How does a nanobody grip a surface where oily and aromatic side chains lie among charged ones? It has to cover the nonpolar parts without stranding a charge or a hydrogen-bonding group away from water. That is the problem posed by our target, a DUF2158 domain-containing protein from Methylobacteriaceae, at a site made of a helix and neighbouring strands and loops.

The target sequence: MKSPGYTVEEVAAGQFVVRVGSEVAGYISEDGEHPGIWVNEDPNGRLMGRSATREQGAEFLAAWFGAKDET

The starting nanobody: EVQLVESGGGLVQPGRSLTLSCAASGFSVSSYVMGWYRQAPGKQRELVAAIYGDMTGYADSVKGRFTISRDNAKNSIYLQMNSLRPEDTALYYCALIALEYPGGIHVLRYYWGQGTQVTVSS

Folding the sequences together gives this model.
Amino acid sequence: MKSPGYTVEEVAAGQFVVRVGSEVAGYISEDGEHPGIWVNEDPNGRLMGRSATREQGAEFLAAWFGAKDET
Amino acid sequence: EVQLVESGGGLVQPGRSLTLSCAASGFSVSSYVMGWYRQAPGKQRELVAAIYGDMTGYADSVKGRFTISRDNAKNSIYLQMNSLRPEDTALYYCALIALEYPGGIHVLRYYWGQGTQVTVSS
Repeated sequence: MKSPGYTVEEVAAGQFVVRVGSEVAGYISEDGEHPGIWVNEDPNGRLMGRSATREQGAEFLAAWFGAKDET
Repeated sequence: EVQLVESGGGLVQPGRSLTLSCAASGFSVSSYVMGWYRQAPGKQRELVAAIYGDMTGYADSVKGRFTISRDNAKNSIYLQMNSLRPEDTALYYCALIALEYPGGIHVLRYYWGQGTQVTVSS
């Protein structure tokens, strides 16, 4: 059985949490000055960059989080 | 197929700078998360930096000193390392971090280069 990669959950209007397993990999929110552009943050709220879709942002956050645990 | 070739390592004095390069073939660096890892003797391999599109991430130990970048025309990524310290001494690896969907399950797969040695010593 393979583990799921990540999940995305809306926790408030336009605000999303990305998880890998049970751990938070980061947060996604819509840029208030640029509707349709998404702000991606690590678990500590630090800016990772902006993306054109939530899916692109979630993909990076999950990959970054999972890659940090590679040994 | 997939190949990652690191270069640019060497012996440098503390406080100096070095630029690592990673030439990729068999895939486009713009289509995947790319990263740099390092492994010091007796330590676990650790992620140093990653890039995907306009998104970047850095390990706390290098933030403000190291910069990852990508040149799509050369199908390459780079690591600019400034203000080098002896604790940055390590074998540095370029990595492809692929998200795969076998059977509908998201799995991260990693492809590694051979590494390039960086030694920071007075």

Every structure and binding verdict here is a computed prediction about the interface, with no experiment behind it. Residues are numbered sequentially along each chain, not by an antibody scheme. Each round makes substitutions in the incumbent, the best binder so far, and is judged against it.

Should T56D be considered a gain-of-binding variant?

Prediction: No, it loses binding. In the incumbent, Thr56 of CDR2 shares a main-chain hydrogen bond with the target's Met48. With aspartate there, no reliable bound arrangement emerges. Aspartate has the same backbone groups, so the trouble may be its charge beside a nonpolar surface.

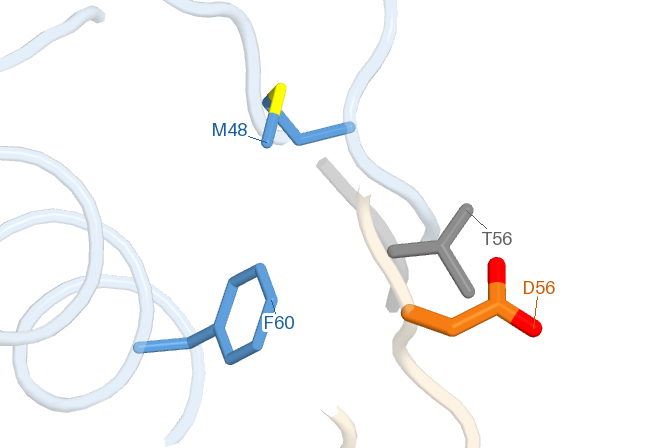
T56D is shown near target Met48 and Phe60, with the old side chain gray, the new one orange and target residues blue. Each close-up shows one of several predicted models, with close polar atoms joined by dashes; the description keeps to bonds found in a majority of the models.

What is your best estimate: does G57W strengthen, weaken or preserve binding?

Prediction: Weakens, by this estimate. The binder's Gly57, in CDR2, only grazes target Met48, Phe60 and Trp64, and the tryptophan variant cannot be placed with confidence. Those neighbours should welcome a hydrophobic group, which suggests that this one is too large.

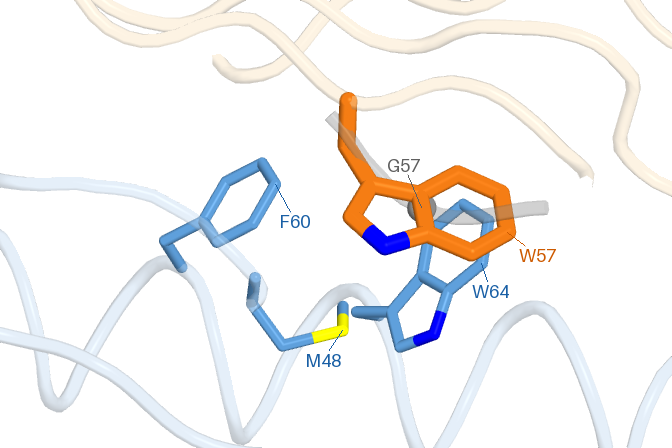
G57W is shown with target Met48, Phe60 and Trp64.

Does Y52V/H106M leave binding unchanged?

Prediction: No, binding goes down. Tyr52 in CDR2 hydrogen-bonds to target Glu59 and rests against it and Phe60. His106 in CDR3 lies against target Gly5 and Tyr6, pairing its backbone with that of Gly5. The double variant has no dependable fit, and we cannot divide the blame between its substitutions.

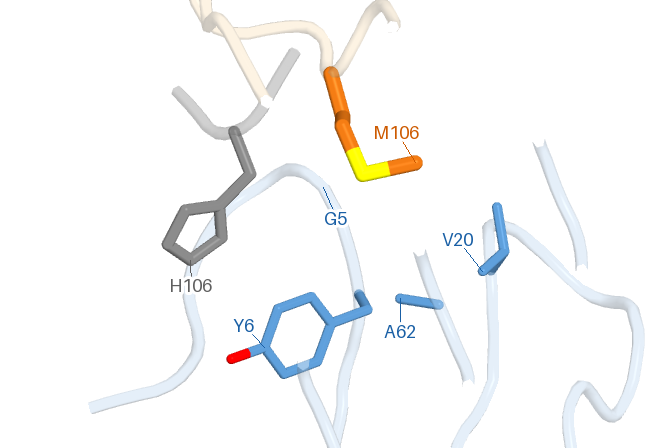
H106M is shown with target Gly5, Tyr6, Val20 and Ala62.

Does G57D make the nanobody less effective at binding?

Prediction: Yes, less effective. Glycine's faint contact with target Met48, Phe60 and Trp64 gives way to an uncertain complex. Aspartate is much smaller than tryptophan, so a different cost is plausible: a carboxylate would shed water with no positive partner among these residues.

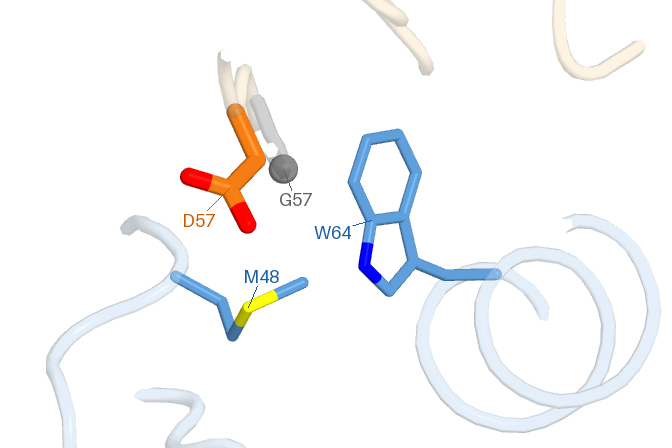
G57D is shown with target Met48 and Trp64.

Does M55Q count as a gain in binding?

Prediction: No, it loses binding. Met55 in CDR2 nestles between the target's strand residues Asn40, Met48, Gly49 and Ser51 and its helix residues Gln56, Gly57 and Phe60. Glutamine has similar reach, yet yields no convincing complex. The likely lesson is that this niche prefers a nonpolar thioether to an amide needing hydrogen bonds.

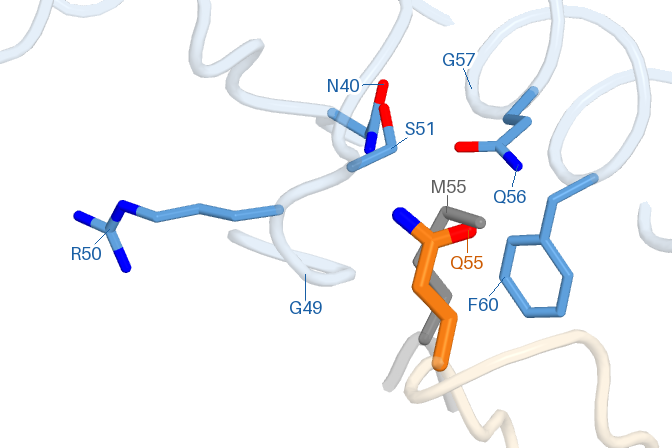
M55Q is shown among target Asn40, Gly49, Arg50, Ser51, Gln56, Gly57 and Phe60.

Would you expect V33A/T56I to strengthen, weaken or preserve binding?

Prediction: Weakens, by this estimate. Val33 in CDR1 touches target Phe60 and Ala63, while the binder's Thr56 bonds to the backbone of target Met48. The variant's position on the target is unresolved. Alanine may leave a gap, or isoleucine may fit poorly, but neither is tested alone.

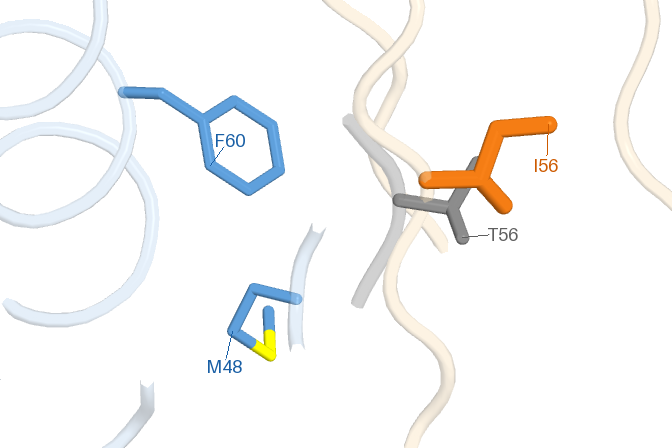
T56I is shown with target Met48 and Phe60.

Does Y58L leave binding as it is?

Prediction: Yes, essentially unchanged. Tyrosine and leucine at this CDR2 position both merely brush target Trp64. A salt bridge from the binder's Asp60 to target Arg46 disappears without evident cost, suggesting that neither it nor the tyrosine ring contributes much. The starting design remains the incumbent.

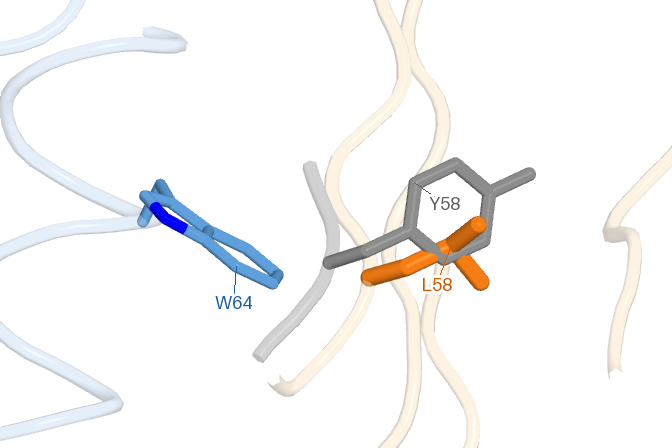
Y58L is shown with target Trp64.

Does Y52G render the binder less effective?

Prediction: Yes, less effective. Glycine removes the side chain that meets target Glu59 and Phe60, and no trustworthy complex remains. This time position 52 changes alone, so the tyrosine appears to matter, through its contacts or perhaps by keeping CDR2 less flexible.

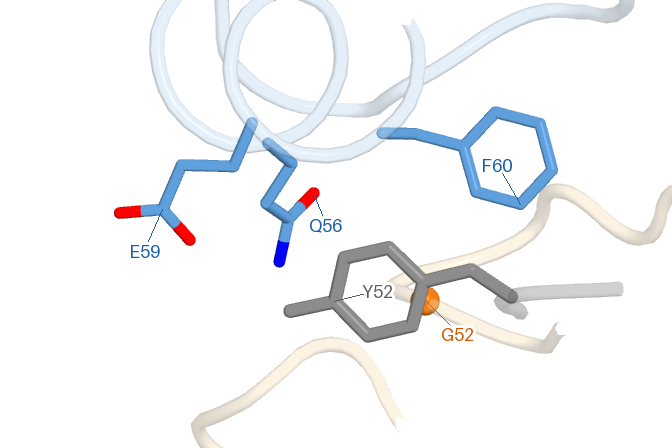
Y52G is shown with target Gln56, Glu59 and Phe60.

Should we call P102S a gain-of-binding variant?

Prediction: No, binding is neutral. Neither proline nor serine at this CDR3 position makes lasting contact with the target. The binder's His106 stops leaning on target Gly5, apparently at little cost, and we keep the incumbent.

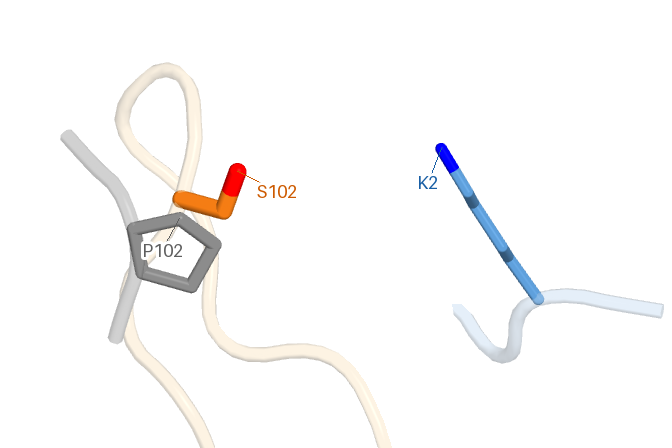
P102S is shown with target Lys2.

By your estimate, does L108Q strengthen, weaken or preserve binding?

Prediction: Preserves it. Leu108 in CDR3 lies against target Ala63 and Gly66. Glutamine retains Ala63, reaches target Ser3 and hydrogen-bonds to the backbone of target Ala62. The polar contact may offset the lost hydrophobic one, and leucine stays in the incumbent.

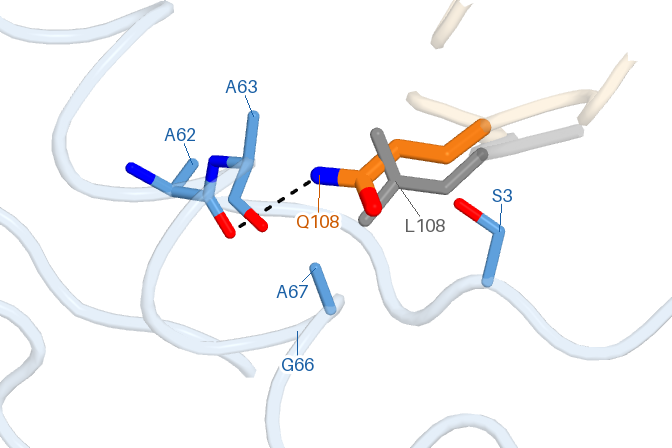
L108Q is shown with target Ser3, Ala62, Ala63, Gly66 and Ala67.

Is binding unchanged by D54Q/I105E?

Prediction: Yes, about the same. Asp54 in CDR2 skims target Met48, Gly49 and Arg50, and glutamine skims only Gly49 and Arg50. In CDR3, Ile105 has no persistent partner, while glutamate just reaches target Gly5. Both positions seem peripheral enough to tolerate a change of charge. Neither substitution is carried forward.

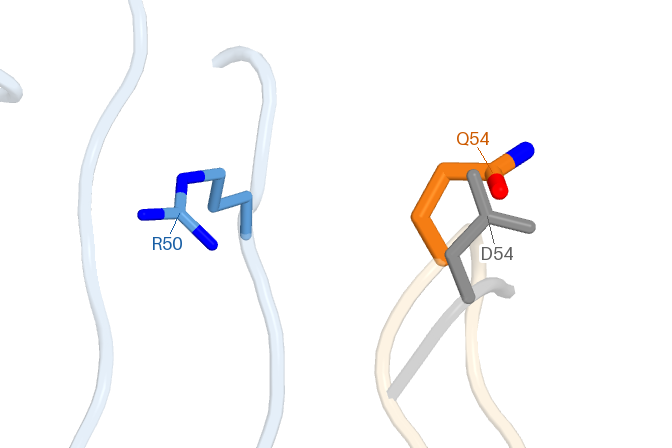
D54Q is shown with target Arg50.

Does Y52N/P102S make for a less effective binder?

Prediction: Yes, less effective. The variant finds no well-defined place on the target. Since P102S alone is neutral, suspicion falls on Y52N. Asparagine can form hydrogen bonds, but probably cannot cover target Glu59 and Phe60 as the tyrosine ring does.

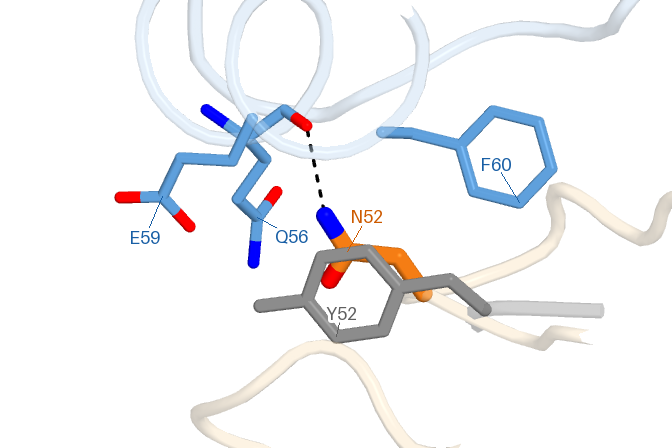
Y52N is shown with target Gln56, Glu59 and Phe60.

Should G57A/L99F be considered a gain-of-binding variant?

Prediction: Yes, it gains binding, and becomes the incumbent. The binder's Ala57 now sits against target Met48, Phe60 and Trp64, which glycine hardly reached. A methyl group plausibly fills a space that suits neither tryptophan's bulk nor aspartate's charge. In CDR3, Leu99 touched only target Glu59, whereas phenylalanine also spreads over target Tyr6, Ala62 and Ala63. Small alanines leave a flat stretch of helix on which a ring can lie.

Elsewhere, the binder's Ile97 gains contact with target Ala63, its Thr56 loses the backbone bond to target Met48, and its Leu108 leaves target Gly66. Both substitutions add nonpolar contact, so we cannot credit either alone.

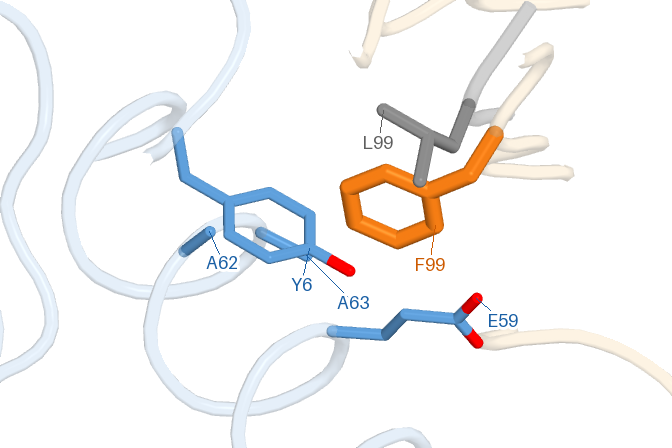
L99F is shown with target Tyr6, Glu59, Ala62 and Ala63.

What would you estimate for Y110I: stronger, weaker or preserved binding?

Prediction: Stronger, by this estimate, so the substitution is kept. In the starting design, Tyr110 of CDR3 lay against target Ala67 and Glu70, but in the incumbent it instead makes a backbone hydrogen bond with target Met1. Isoleucine settles against Ala67 and Glu70.

Meanwhile the binder's framework Tyr37 gains a hydrogen bond to the backbone of target Ala67, its Leu47 gains contact with target Lys68, and its Tyr52 with target Glu59. A more compact side chain may let the whole face sit closer along the helix.

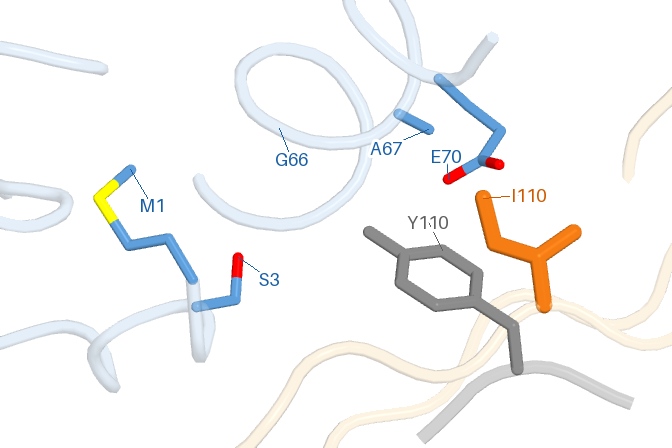
Y110I is shown with target Met1, Ser3, Gly66, Ala67 and Glu70.

Does L108T leave binding unchanged?

Prediction: No, binding goes down. In this incumbent, Leu108 spans target Ser3 and Gly66. Threonine keeps only Ser3, and the binder's Ile97 and Ile110 both lose target Ala67. Glutamine was tolerated here, albeit in an earlier design, so short reach or branching near the backbone is a likelier cause than polarity. Leucine stays.

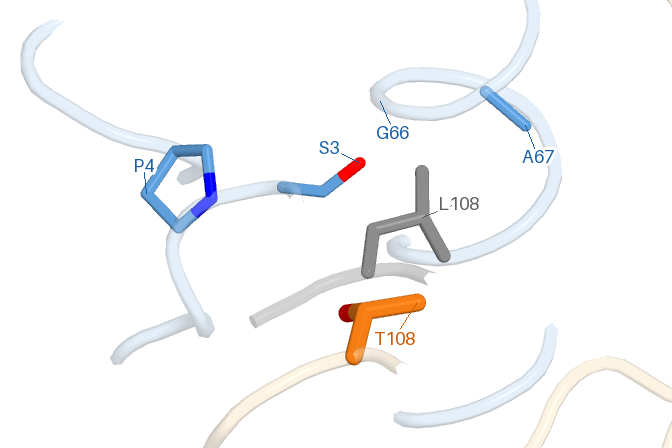
L108T is shown with target Ser3, Pro4, Gly66 and Ala67.

Does I105Q render the nanobody less effective at binding?

Prediction: No; about equally effective. Neither side chain holds a steady contact with the target. As with the earlier glutamate, this CDR3 position seems indifferent to polarity, and the incumbent stands.

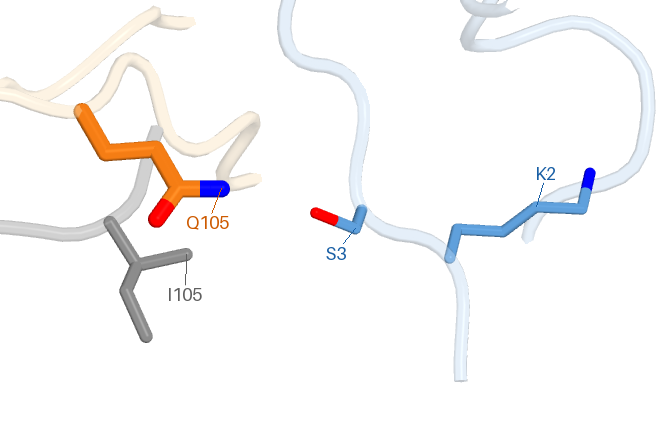
I105Q is shown with target Lys2 and Ser3.

Is H106Q a gain-of-binding variant?

Prediction: Yes, it gains binding, and is carried forward. The incumbent's His106 touches target Tyr6 and makes a main-chain hydrogen bond with target Gly5. Glutamine lies against both residues and bonds instead to the backbone of Tyr6. Its flexible amide may suit this exposed stretch of backbone better than a rigid ring does. Methionine lacks such an amide, although its earlier pairing with Y52V prevents a clean comparison.

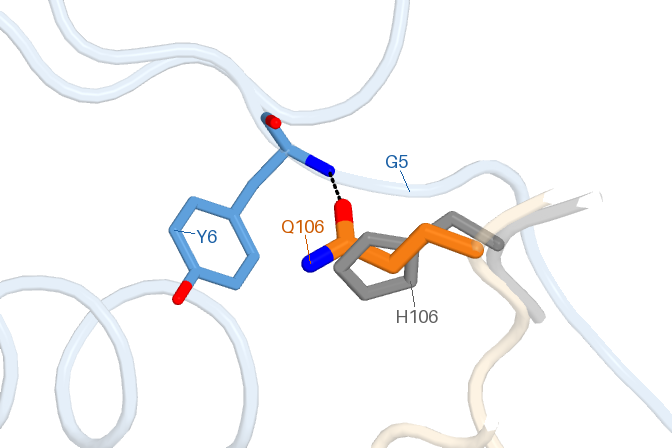
H106Q is shown with target Gly5 and Tyr6.

The best design overall is therefore G57A/L99F/H106Q/Y110I. It is predicted to bind far better than the start, with a confidently modelled interface.

Its sequence: EVQLVESGGGLVQPGRSLTLSCAASGFSVSSYVMGWYRQAPGKQRELVAAIYGDMTAYADSVKGRFTISRDNAKNSIYLQMNSLRPEDTALYYCALIAFEYPGGIQVLRIYWGQGTQVTVSS

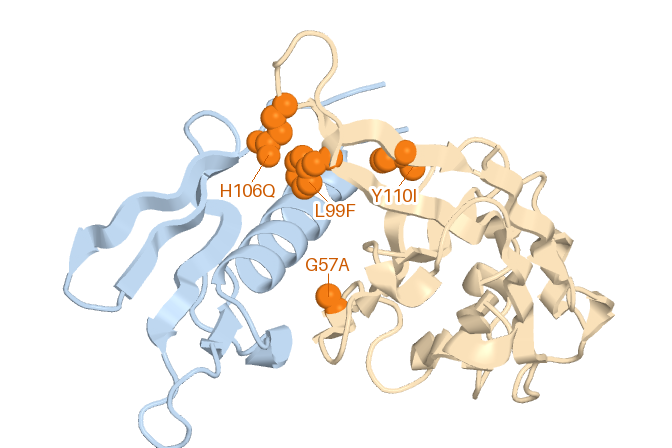
The whole final complex is shown with the target pale blue, the binder pale orange and side chains that differ from the start as orange spheres.

So what does this target want from a binder? The predictions favor close nonpolar cover along its helix. Around target Phe60 and Trp64, the binder supplies Val33, Leu47 and Ala50, an aromatic ring at 52, methionine at 55 and a small, uncharged residue at 57. Alanine there is favored together with phenylalanine at 99, which covers target Tyr6, Ala62 and Ala63. Toward target Gly66, Ala67 and Glu70, the favored binder offers Ile97, a side chain with leucine's reach at 108 and a compact hydrophobe at 110. Its hydrogen bonds go to target backbone, from Tyr37, Gln106 and the main chain of Leu108.

The predictions advise against aspartate at binder position 56, aspartate or great bulk at 57, a polar amide at 55, losing the ring at 52 and shortening 108 to threonine. Binder positions 54, 58, 102 and 105 tolerate the substitutions tried, with little expected effect on binding.